Design review of a nanobody against a Bosea beta/gamma crystallin

Target sequence: MIKAIYALMLLLAGAQLAQAQFVQPRLNVNAGKATPIRSFFNCQTDAIQAVSGTASHGSISTRQVTQYRCGNRTQRAVVADYTRHPGYRGPDEAFIYWGGNAQIRVHLNVQ

Starting nanobody: QVQLVESGGGLVQPGGRLRLSCAASGFTFSSSAMQWYRQSPGTERELVAAIRSRRGKTDYGDSVKGRFTISRDNAKTTVYLEMNSLKPEDTATYYCSAEVSPFDYWGRGTQVTVSS

In silico complex, binder last:
Amino acid sequence: MIKAIYALMLLLAGAQLAQAQFVQPRLNVNAGKATPIRSFFNCQTDAIQAVSGTASHGSISTRQVTQYRCGNRTQRAVVADYTRHPGYRGPDEAFIYWGGNAQIRVHLNVQ
Amino acid sequence: QVQLVESGGGLVQPGGRLRLSCAASGFTFSSSAMQWYRQSPGTERELVAAIRSRRGKTDYGDSVKGRFTISRDNAKTTVYLEMNSLKPEDTATYYCSAEVSPFDYWGRGTQVTVSS
Repeated sequence: MIKAIYALMLLLAGAQLAQAQFVQPRLNVNAGKATPIRSFFNCQTDAIQAVSGTASHGSISTRQVTQYRCGNRTQRAVVADYTRHPGYRGPDEAFIYWGGNAQIRVHLNVQ
Repeated sequence: QVQLVESGGGLVQPGGRLRLSCAASGFTFSSSAMQWYRQSPGTERELVAAIRSRRGKTDYGDSVKGRFTISRDNAKTTVYLEMNSLKPEDTATYYCSAEVSPFDYWGRGTQVTVSS
């Protein structure tokens, strides 16, 4: 009980390094169809974001959607989907770029 | 480093009122939508209230509409939830959330218990 609580708190509130990087857990993705891994939106303008990405053992595609975001039931957004290379299972990393020079690294576990 | 710190939870009788606060730091608060969620053990987390970054437009879950009010103070980088006419079914952990695309940030939560 106590150890599990501390482990959770370390994931959420740990050292300064963890604060800068936590809430980025490894995502489990199934080997089936494309899996949504991130959503990109602008709460100030409802503008569609320019989004692209790469992965070491898969590919990143995008689609425009409407989501409940920013307190807006019809917020326009771009979803990044991951599709593994045929036959691949194991860890992967994706890099997703938006807004010209922003990027995020996503850690994946392909099952 | 983003931080969201909730406060103001506690034990209250049915019909009572509470005011929750969420102090935010580490991001551009005025550009972000802010939300309150709640969760009871064994249930899915549910949206309680949301307030947009621009013009402060609000939205509420059906079960709290008319009883709860979300507001924000951009100068203090704080979002509030005023809870009136509290019922036992409002008992939950209440979480503050910030949407800073493409990230969702969450506070640790504050417990609200409504019991006679």

The site on this Bosea beta/gamma crystallin centered on a strand and loop spanning target Arg38 to Gln44, a loop from Tyr68 to Arg73, and the strand residues Trp98 and Ile104. Both chains are numbered sequentially, without an antibody scheme. All structures and binding outcomes here were computed, and none was measured. Mutated residues are always the binder's, and the starting nanobody served as the first lead.

The first mutant was Ala33Asn/Ser53Asp/Asp59Ser/Pro102Gln. Ala33 had packed on target Cys70, and Ser53 had grazed Cys43 and Gln44. Asp59 had hydrogen-bonded to target Tyr68 and formed a salt bridge with Arg73, while Pro102 lay against Phe40 and Trp98. The variant showed reduced predicted binding and had no reliable pose. Losing a charge pair while making two nonpolar contacts polar may explain this.

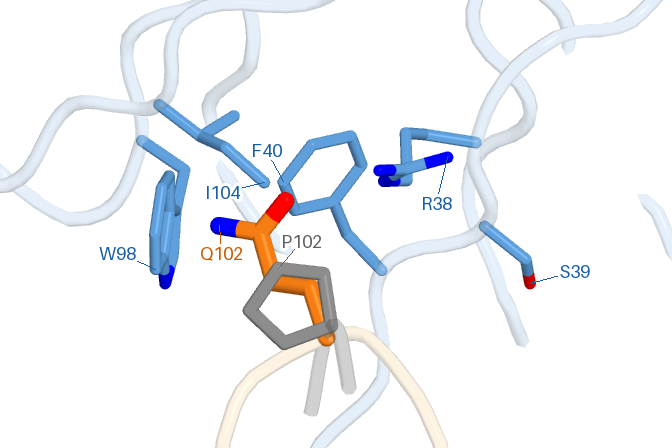
Pro102Gln near target Phe40 and Trp98, with the old side chain gray, the new one orange and target residues blue. The close-ups each come from a single predicted structure, whose polar contacts are dashed; the text counts only contacts that most of the models share.

Gln35Leu/Arg54Asn changed two marginal contacts, Gln35 with target Cys70 and Gly71, and Arg54 with target Gln44. The substitutions enhanced predicted affinity, and the mutant became the current lead. Neither new residue made a firm contact, but the pose shifted. Binder Ser53 gained a hydrogen bond to the target Cys43 backbone, while binder Glu99 lost its salt bridge to Arg69. Any benefit was probably indirect.

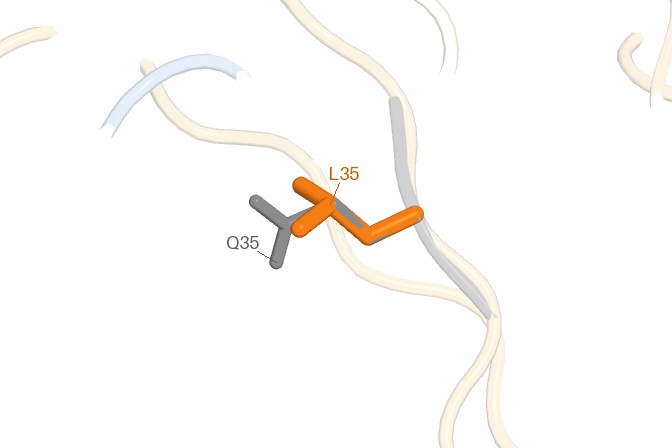
Gln35Leu, with no target residue close enough to draw.

In Ser31Gln/Ser101Gly, Ser31 had packed on target Gln44, and Ser101 had both packed on target Phe41 and hydrogen-bonded to its backbone. When these mutations entered the current lead, modelled binding held about steady, so neither was kept. Gln31 still met Gln44, but Gly101 only brushed Phe41. In a shifted pose, target Arg69 traded its salt bridge from binder Asp104 to Glu99, and binder Phe103 reached Trp98, so gains and losses may have cancelled.

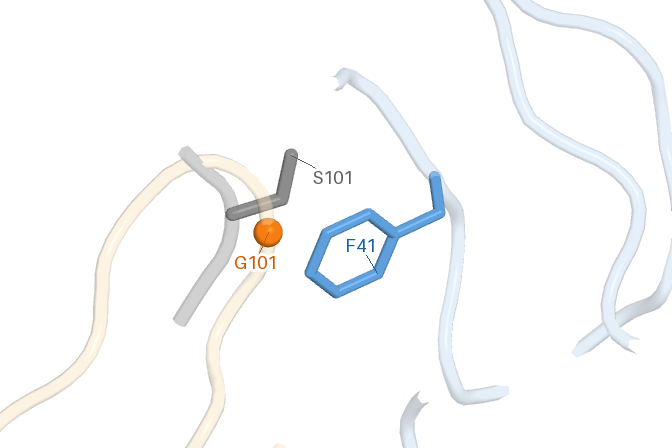
Ser101Gly beside target Phe41.

Ser53Asn/Asp59Gly replaced the serine bonded to the target Cys43 backbone and the aspartate that held target Tyr68 and Arg73. I'd call it a heavy loser for predicted binding. No dependable pose emerged. Glycine could supply neither of the aspartate's interactions, though the larger residue at 53 may also have hurt.

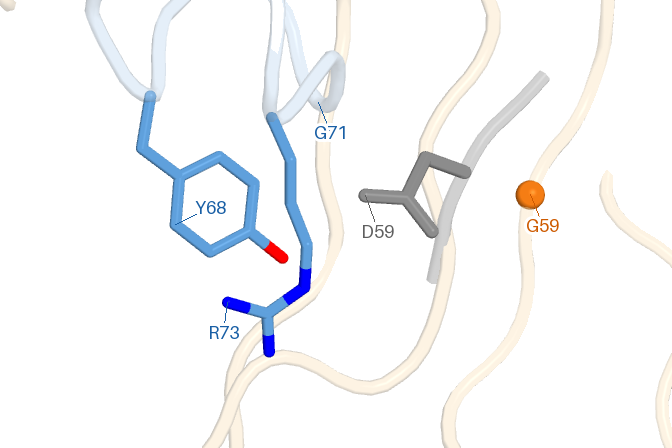
Asp59Gly near target Tyr68, Gly71 and Arg73.

Asn54Ser/Ser101Tyr altered a light contact with target Cys43 and Gln44, along with the serine bonded to target Phe41. Compared with the current lead, it was predicted to reduce affinity sharply. The complex could not be placed with confidence, perhaps because a tyrosine ring was too bulky so near the target backbone.

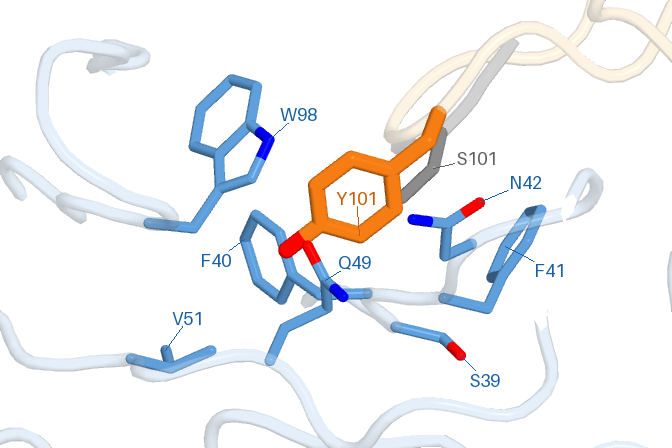
Ser101Tyr near target Phe40, Phe41 and Trp98.

Ser53Asn/Asp59Gly/Ser101Asp/Phe103Val changed the residues contacting target Cys43, Tyr68 and Arg73, Phe41, and Ile104, respectively. The variant showed greatly reduced computed binding, with no settled pose. The first two mutations had already done as much together, so little could be learned about the others.

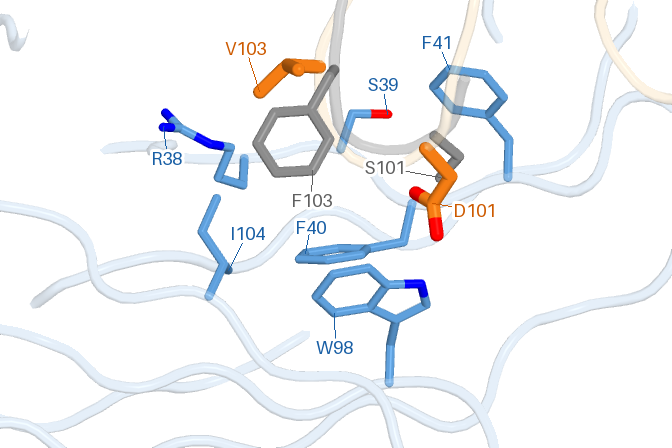
Ser101Asp and Phe103Val near target Arg38, Phe41 and Ile104.

Ser53Ala/Ser101Asn replaced the two serines that hydrogen-bonded to the target backbone at Cys43 and Phe41. The substitutions raised predicted affinity, and both were carried forward. Ala53 packed on Cys43, while Asn101 kept the bond and packing at Phe41. As the pose shifted, binder Arg52 bonded to the target Gly71 backbone and binder Glu99 regained its salt bridge to Arg69. Position 53 apparently did not need a hydroxyl, and the pair may have seated the neighboring residues better.

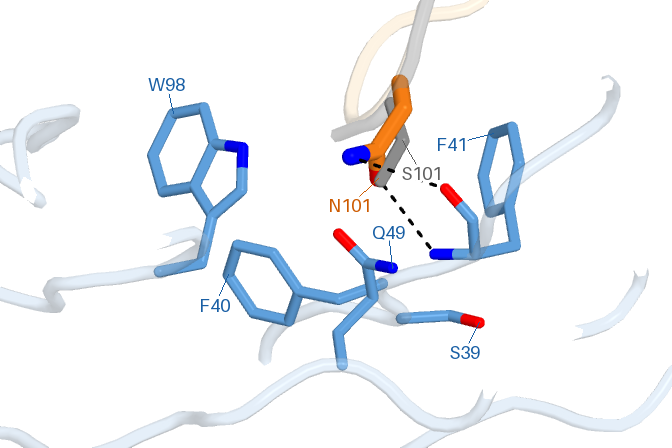
Ser101Asn near target Phe40, Phe41 and Gln49.

Next came Leu35Ile/Arg52Asp/Ala53Thr/Pro102Arg. Leu35 had no consistent contact, Arg52 lay on target Gly71 and Asn72, Ala53 on Cys43, and Pro102 on Arg38, Phe40 and Trp98. With these mutations in the current lead, predicted binding declined steeply. No credible pose remained. An arginine on an aromatic patch beside target Arg38 was one plausible cause, and the charge reversal at 52 another.

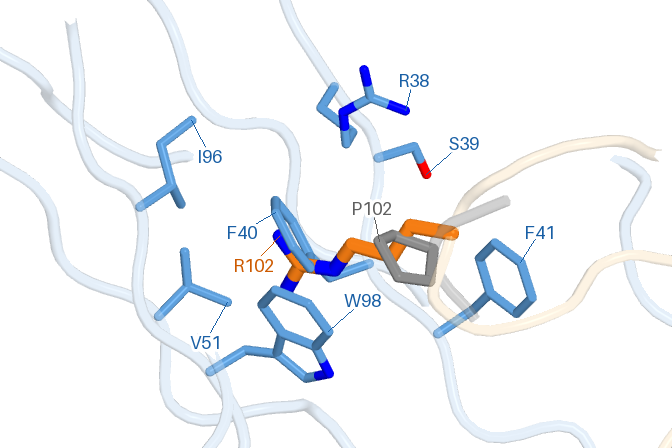
Pro102Arg near target Arg38, Phe40 and Trp98.

In Glu99Asp/Phe103Asn, Glu99 had engaged target Phe41, Arg69 and the Cys70 backbone, and Phe103 had packed on target Arg38 and Ile104. I'd call the pair neutral for predicted binding, and the current lead stood. Asp99 kept the salt bridge and backbone bond while packing on all three partners. Asn103 exchanged the ring's packing for a hydrogen bond to Arg38, seemingly a fair trade.

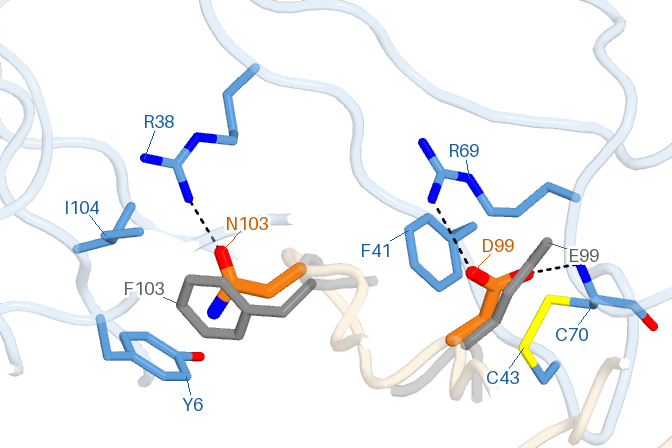
Glu99Asp and Phe103Asn near target Arg38, Phe41, Arg69 and Cys70.

Asp104Asn/Tyr105Asp changed an aspartate salt-bridged to target Arg69 and a tyrosine that scarcely reached target Lys3. Against the current lead, it was predicted to weaken affinity greatly. Asn104 merely grazed target Phe22, on which binder Asp105 and Val2 now packed. Binder Ser31 left Gln44, and Pro102 left Arg38. Giving up the Arg69 contact without a replacement may have been costly, as may setting a carboxylate against an aromatic ring.

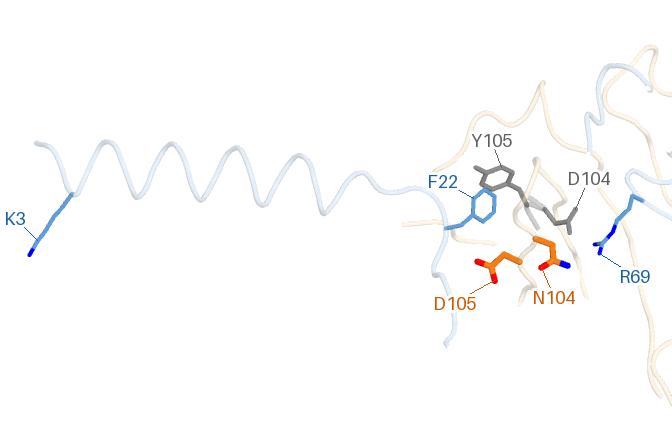
Asp104Asn and Tyr105Asp near target Lys3, Phe22 and Arg69.

In Ser31Tyr/Arg52Tyr/Ser97Thr/Asn101Gly, Ser31 had touched target Gln44, Arg52 had held Gly71 and Asn72, and Asn101 had bonded to Phe41. Ser97 had no regular partner. The variant showed much weaker predicted binding and lacked a trustworthy pose. Glycine at 101 had been tolerated in an earlier background, so the new aromatic rings were likelier suspects.

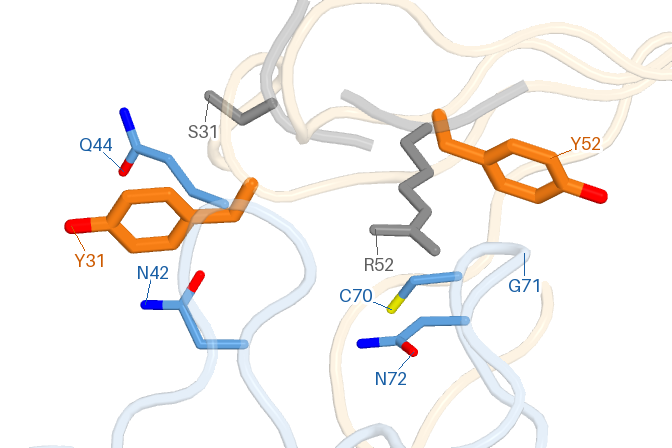
Arg52Tyr and Ser31Tyr near target Gln44, Gly71 and Asn72.

Ser31Ala/Glu99Asp/Phe103Asn/Asp104Ile combined the earlier pair at 99 and 103 with changes to the serine on target Gln44 and the aspartate salt-bridged to target Arg69. The substitutions enhanced modelled affinity, making this the current lead. Asp99 and Asn103 made the same contacts as before, Ala31 stayed on Gln44, and Ile104 packed on Arg69. Binder Pro102 traded target Arg38 for target Ile104. Since the pair alone had been neutral, the gain probably involved Ser31Ala, Asp104Ile or both. With Asp99 pairing the charge of Arg69, a hydrocarbon side chain may have suited the rest of that arginine.

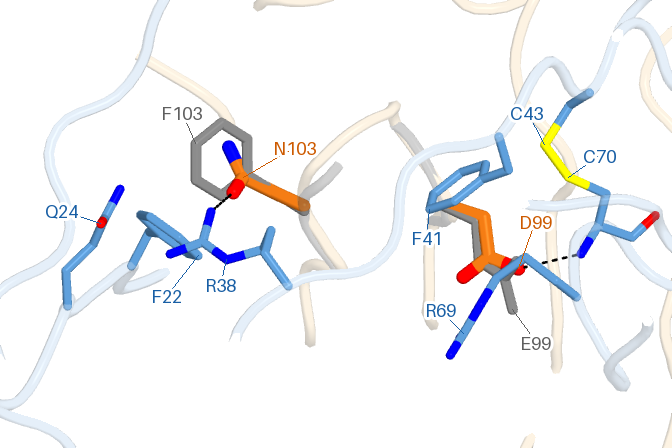
Glu99Asp and Phe103Asn near target Arg38, Phe41, Arg69 and Cys70.

Asp99Gln/Val100Ile altered the aspartate that engaged target Phe41, Arg69 and Cys70, and a valine that only skimmed Phe41. Once they were introduced, computed binding fell sharply. Gln99 retained just the Cys70 backbone bond, Ile100 added no contact, and binder Ala31 lost target Gln44. Glutamate and aspartate had both served at 99, suggesting that the negative charge mattered.

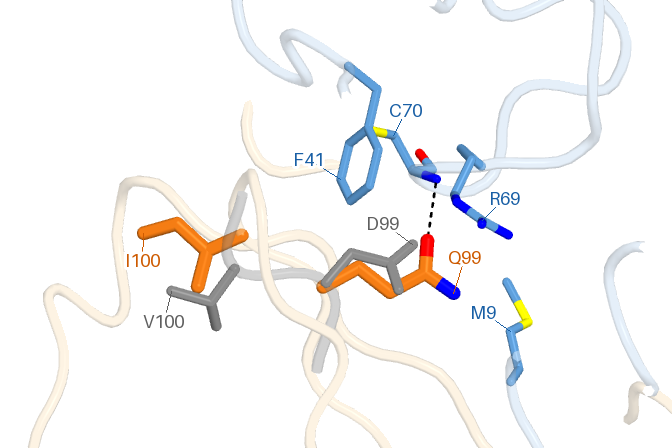
Asp99Gln and Val100Ile near target Phe41, Arg69 and Cys70.

In Arg52His/Ile104Thr, Arg52 had bonded to the target Gly71 backbone and packed on Gly71 and Asn72, while binder Ile104 had rested on target Arg69. I'd call this mutant a loser for predicted binding. His52 preserved the arginine's contacts and Thr104 hydrogen-bonded to Arg69, but the pose moved and binder Pro102 lost target Ile104. Reduced nonpolar packing could account for the decline, though the histidine could not be cleared.

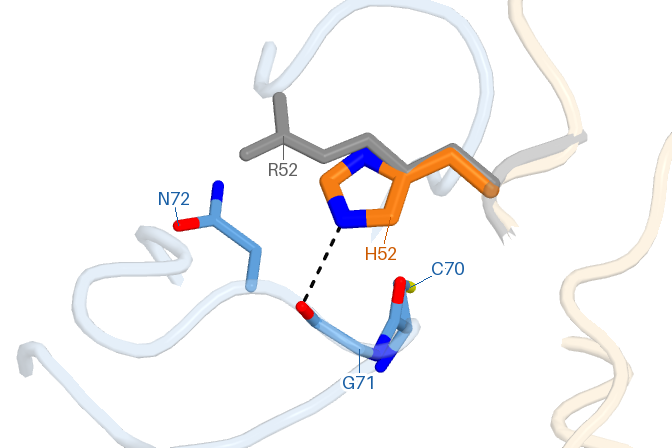
Arg52His near target Cys70, Gly71 and Asn72.

Asn101Asp/Asn103Ala replaced the asparagines that hydrogen-bonded to the target Phe41 backbone and Arg38. Relative to the current lead, it was predicted to lower affinity greatly. Asp101 formed a salt bridge with Arg38 but lost the backbone bond, and Ala103 only brushed target Arg69. In the shifted pose, binder Pro102 left Phe40 and Trp98, and binder Asp99 left Phe41. New hydrogen bonds from binder Arg52 to Asn72 and from the Pro102 backbone to Arg69 did not compensate. The new charge pair may have drawn CDR3 off the aromatic patch.

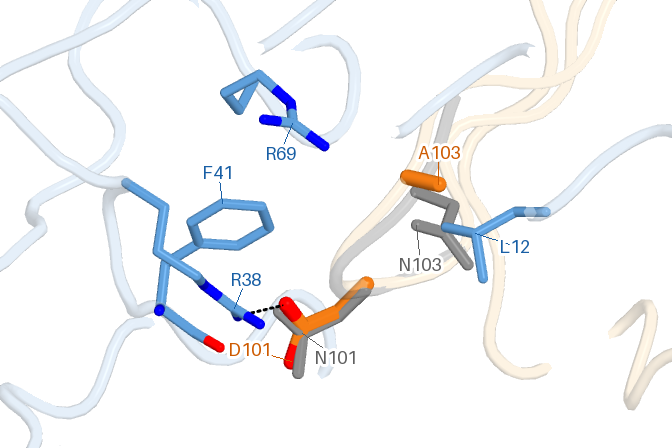
Asn101Asp and Asn103Ala near target Arg38, Phe41 and Arg69.

In Ala50Trp/Pro102Ala/Ile104Met/Tyr105Ile, Ala50 had lightly touched target Tyr68 and Gly71, and Tyr105 had grazed Phe22. Pro102 had packed on target Phe40, Trp98 and Ile104, and binder Ile104 on Arg69. The variant showed far poorer predicted binding, without a convincing pose. Tryptophan may have crowded the target loop, and removing proline may have loosened CDR3.

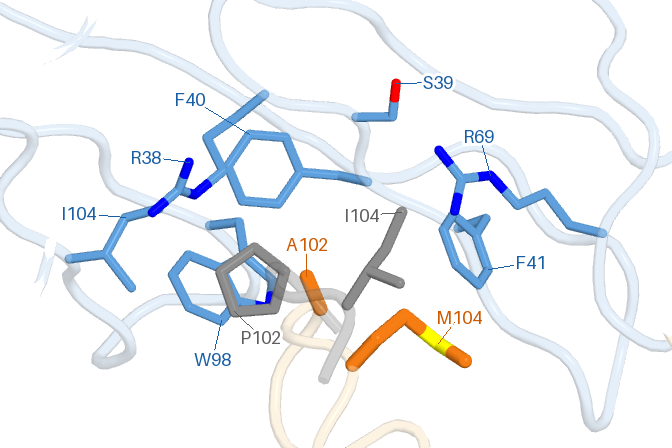
Pro102Ala and Ile104Met near target Phe40, Arg69, Trp98 and Ile104.

Ala33His/Arg52Asn/Asp99Gly/Tyr105Asn changed the alanine on target Cys70, the arginine on Gly71 and Asn72, the aspartate paired with Arg69, and the tyrosine near Phe22. The substitutions severely reduced predicted affinity. No pose was well supported, probably because three contacts with one target loop were disturbed at once.

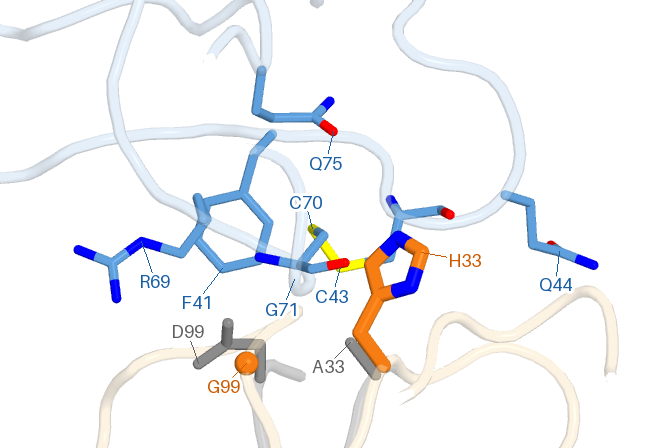
Asp99Gly and Ala33His near target Phe41, Arg69, Cys70 and Gly71.

The best design was therefore the lead carrying Ser31Ala/Gln35Leu/Ser53Ala/Arg54Asn/Glu99Asp/Ser101Asn/Phe103Asn/Asp104Ile. Its predicted binding was far better than the start's, although the modelled interface was only moderately confident.

Final nanobody: QVQLVESGGGLVQPGGRLRLSCAASGFTFSASAMLWYRQSPGTERELVAAIRANRGKTDYGDSVKGRFTISRDNAKTTVYLEMNSLKPEDTATYYCSADVNPNIYWGRGTQVTVSS

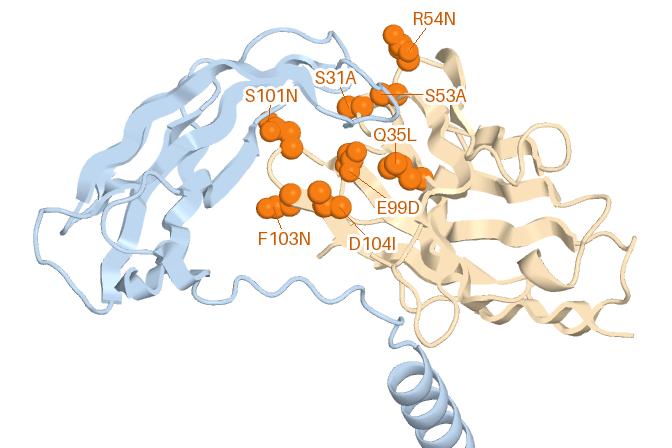
The final complex, with the target pale blue, the binder pale orange and side chains that differ from the start as orange spheres.

Along the target's Tyr68 to Arg73 loop, the predictions favored an acid at binder 99 for Arg69 and the Cys70 backbone, Asp59 for Tyr68 and Arg73, and Arg52 against Gly71 and Asn72. In CDR3 they favored a compact, neutral hydrogen-bonding residue at 101 for the Phe41 backbone, and proline at 102 on target Phe40, Trp98 and Ile104. Binder 103 accepted phenylalanine or asparagine beside Arg38, and isoleucine at binder 104 suited Arg69 when an acid remained at 99. Small side chains fitted at binder 33 and 53, against the target's cysteines, while 31 accepted serine, glutamine or alanine against Gln44.

The predictions argued against removing either acid at 59 or 99, replacing Pro102, enlarging 33 or 53, or putting tyrosine or aspartate at 101. Every mutant carried several mutations, so these preferences remain inferences from combinations.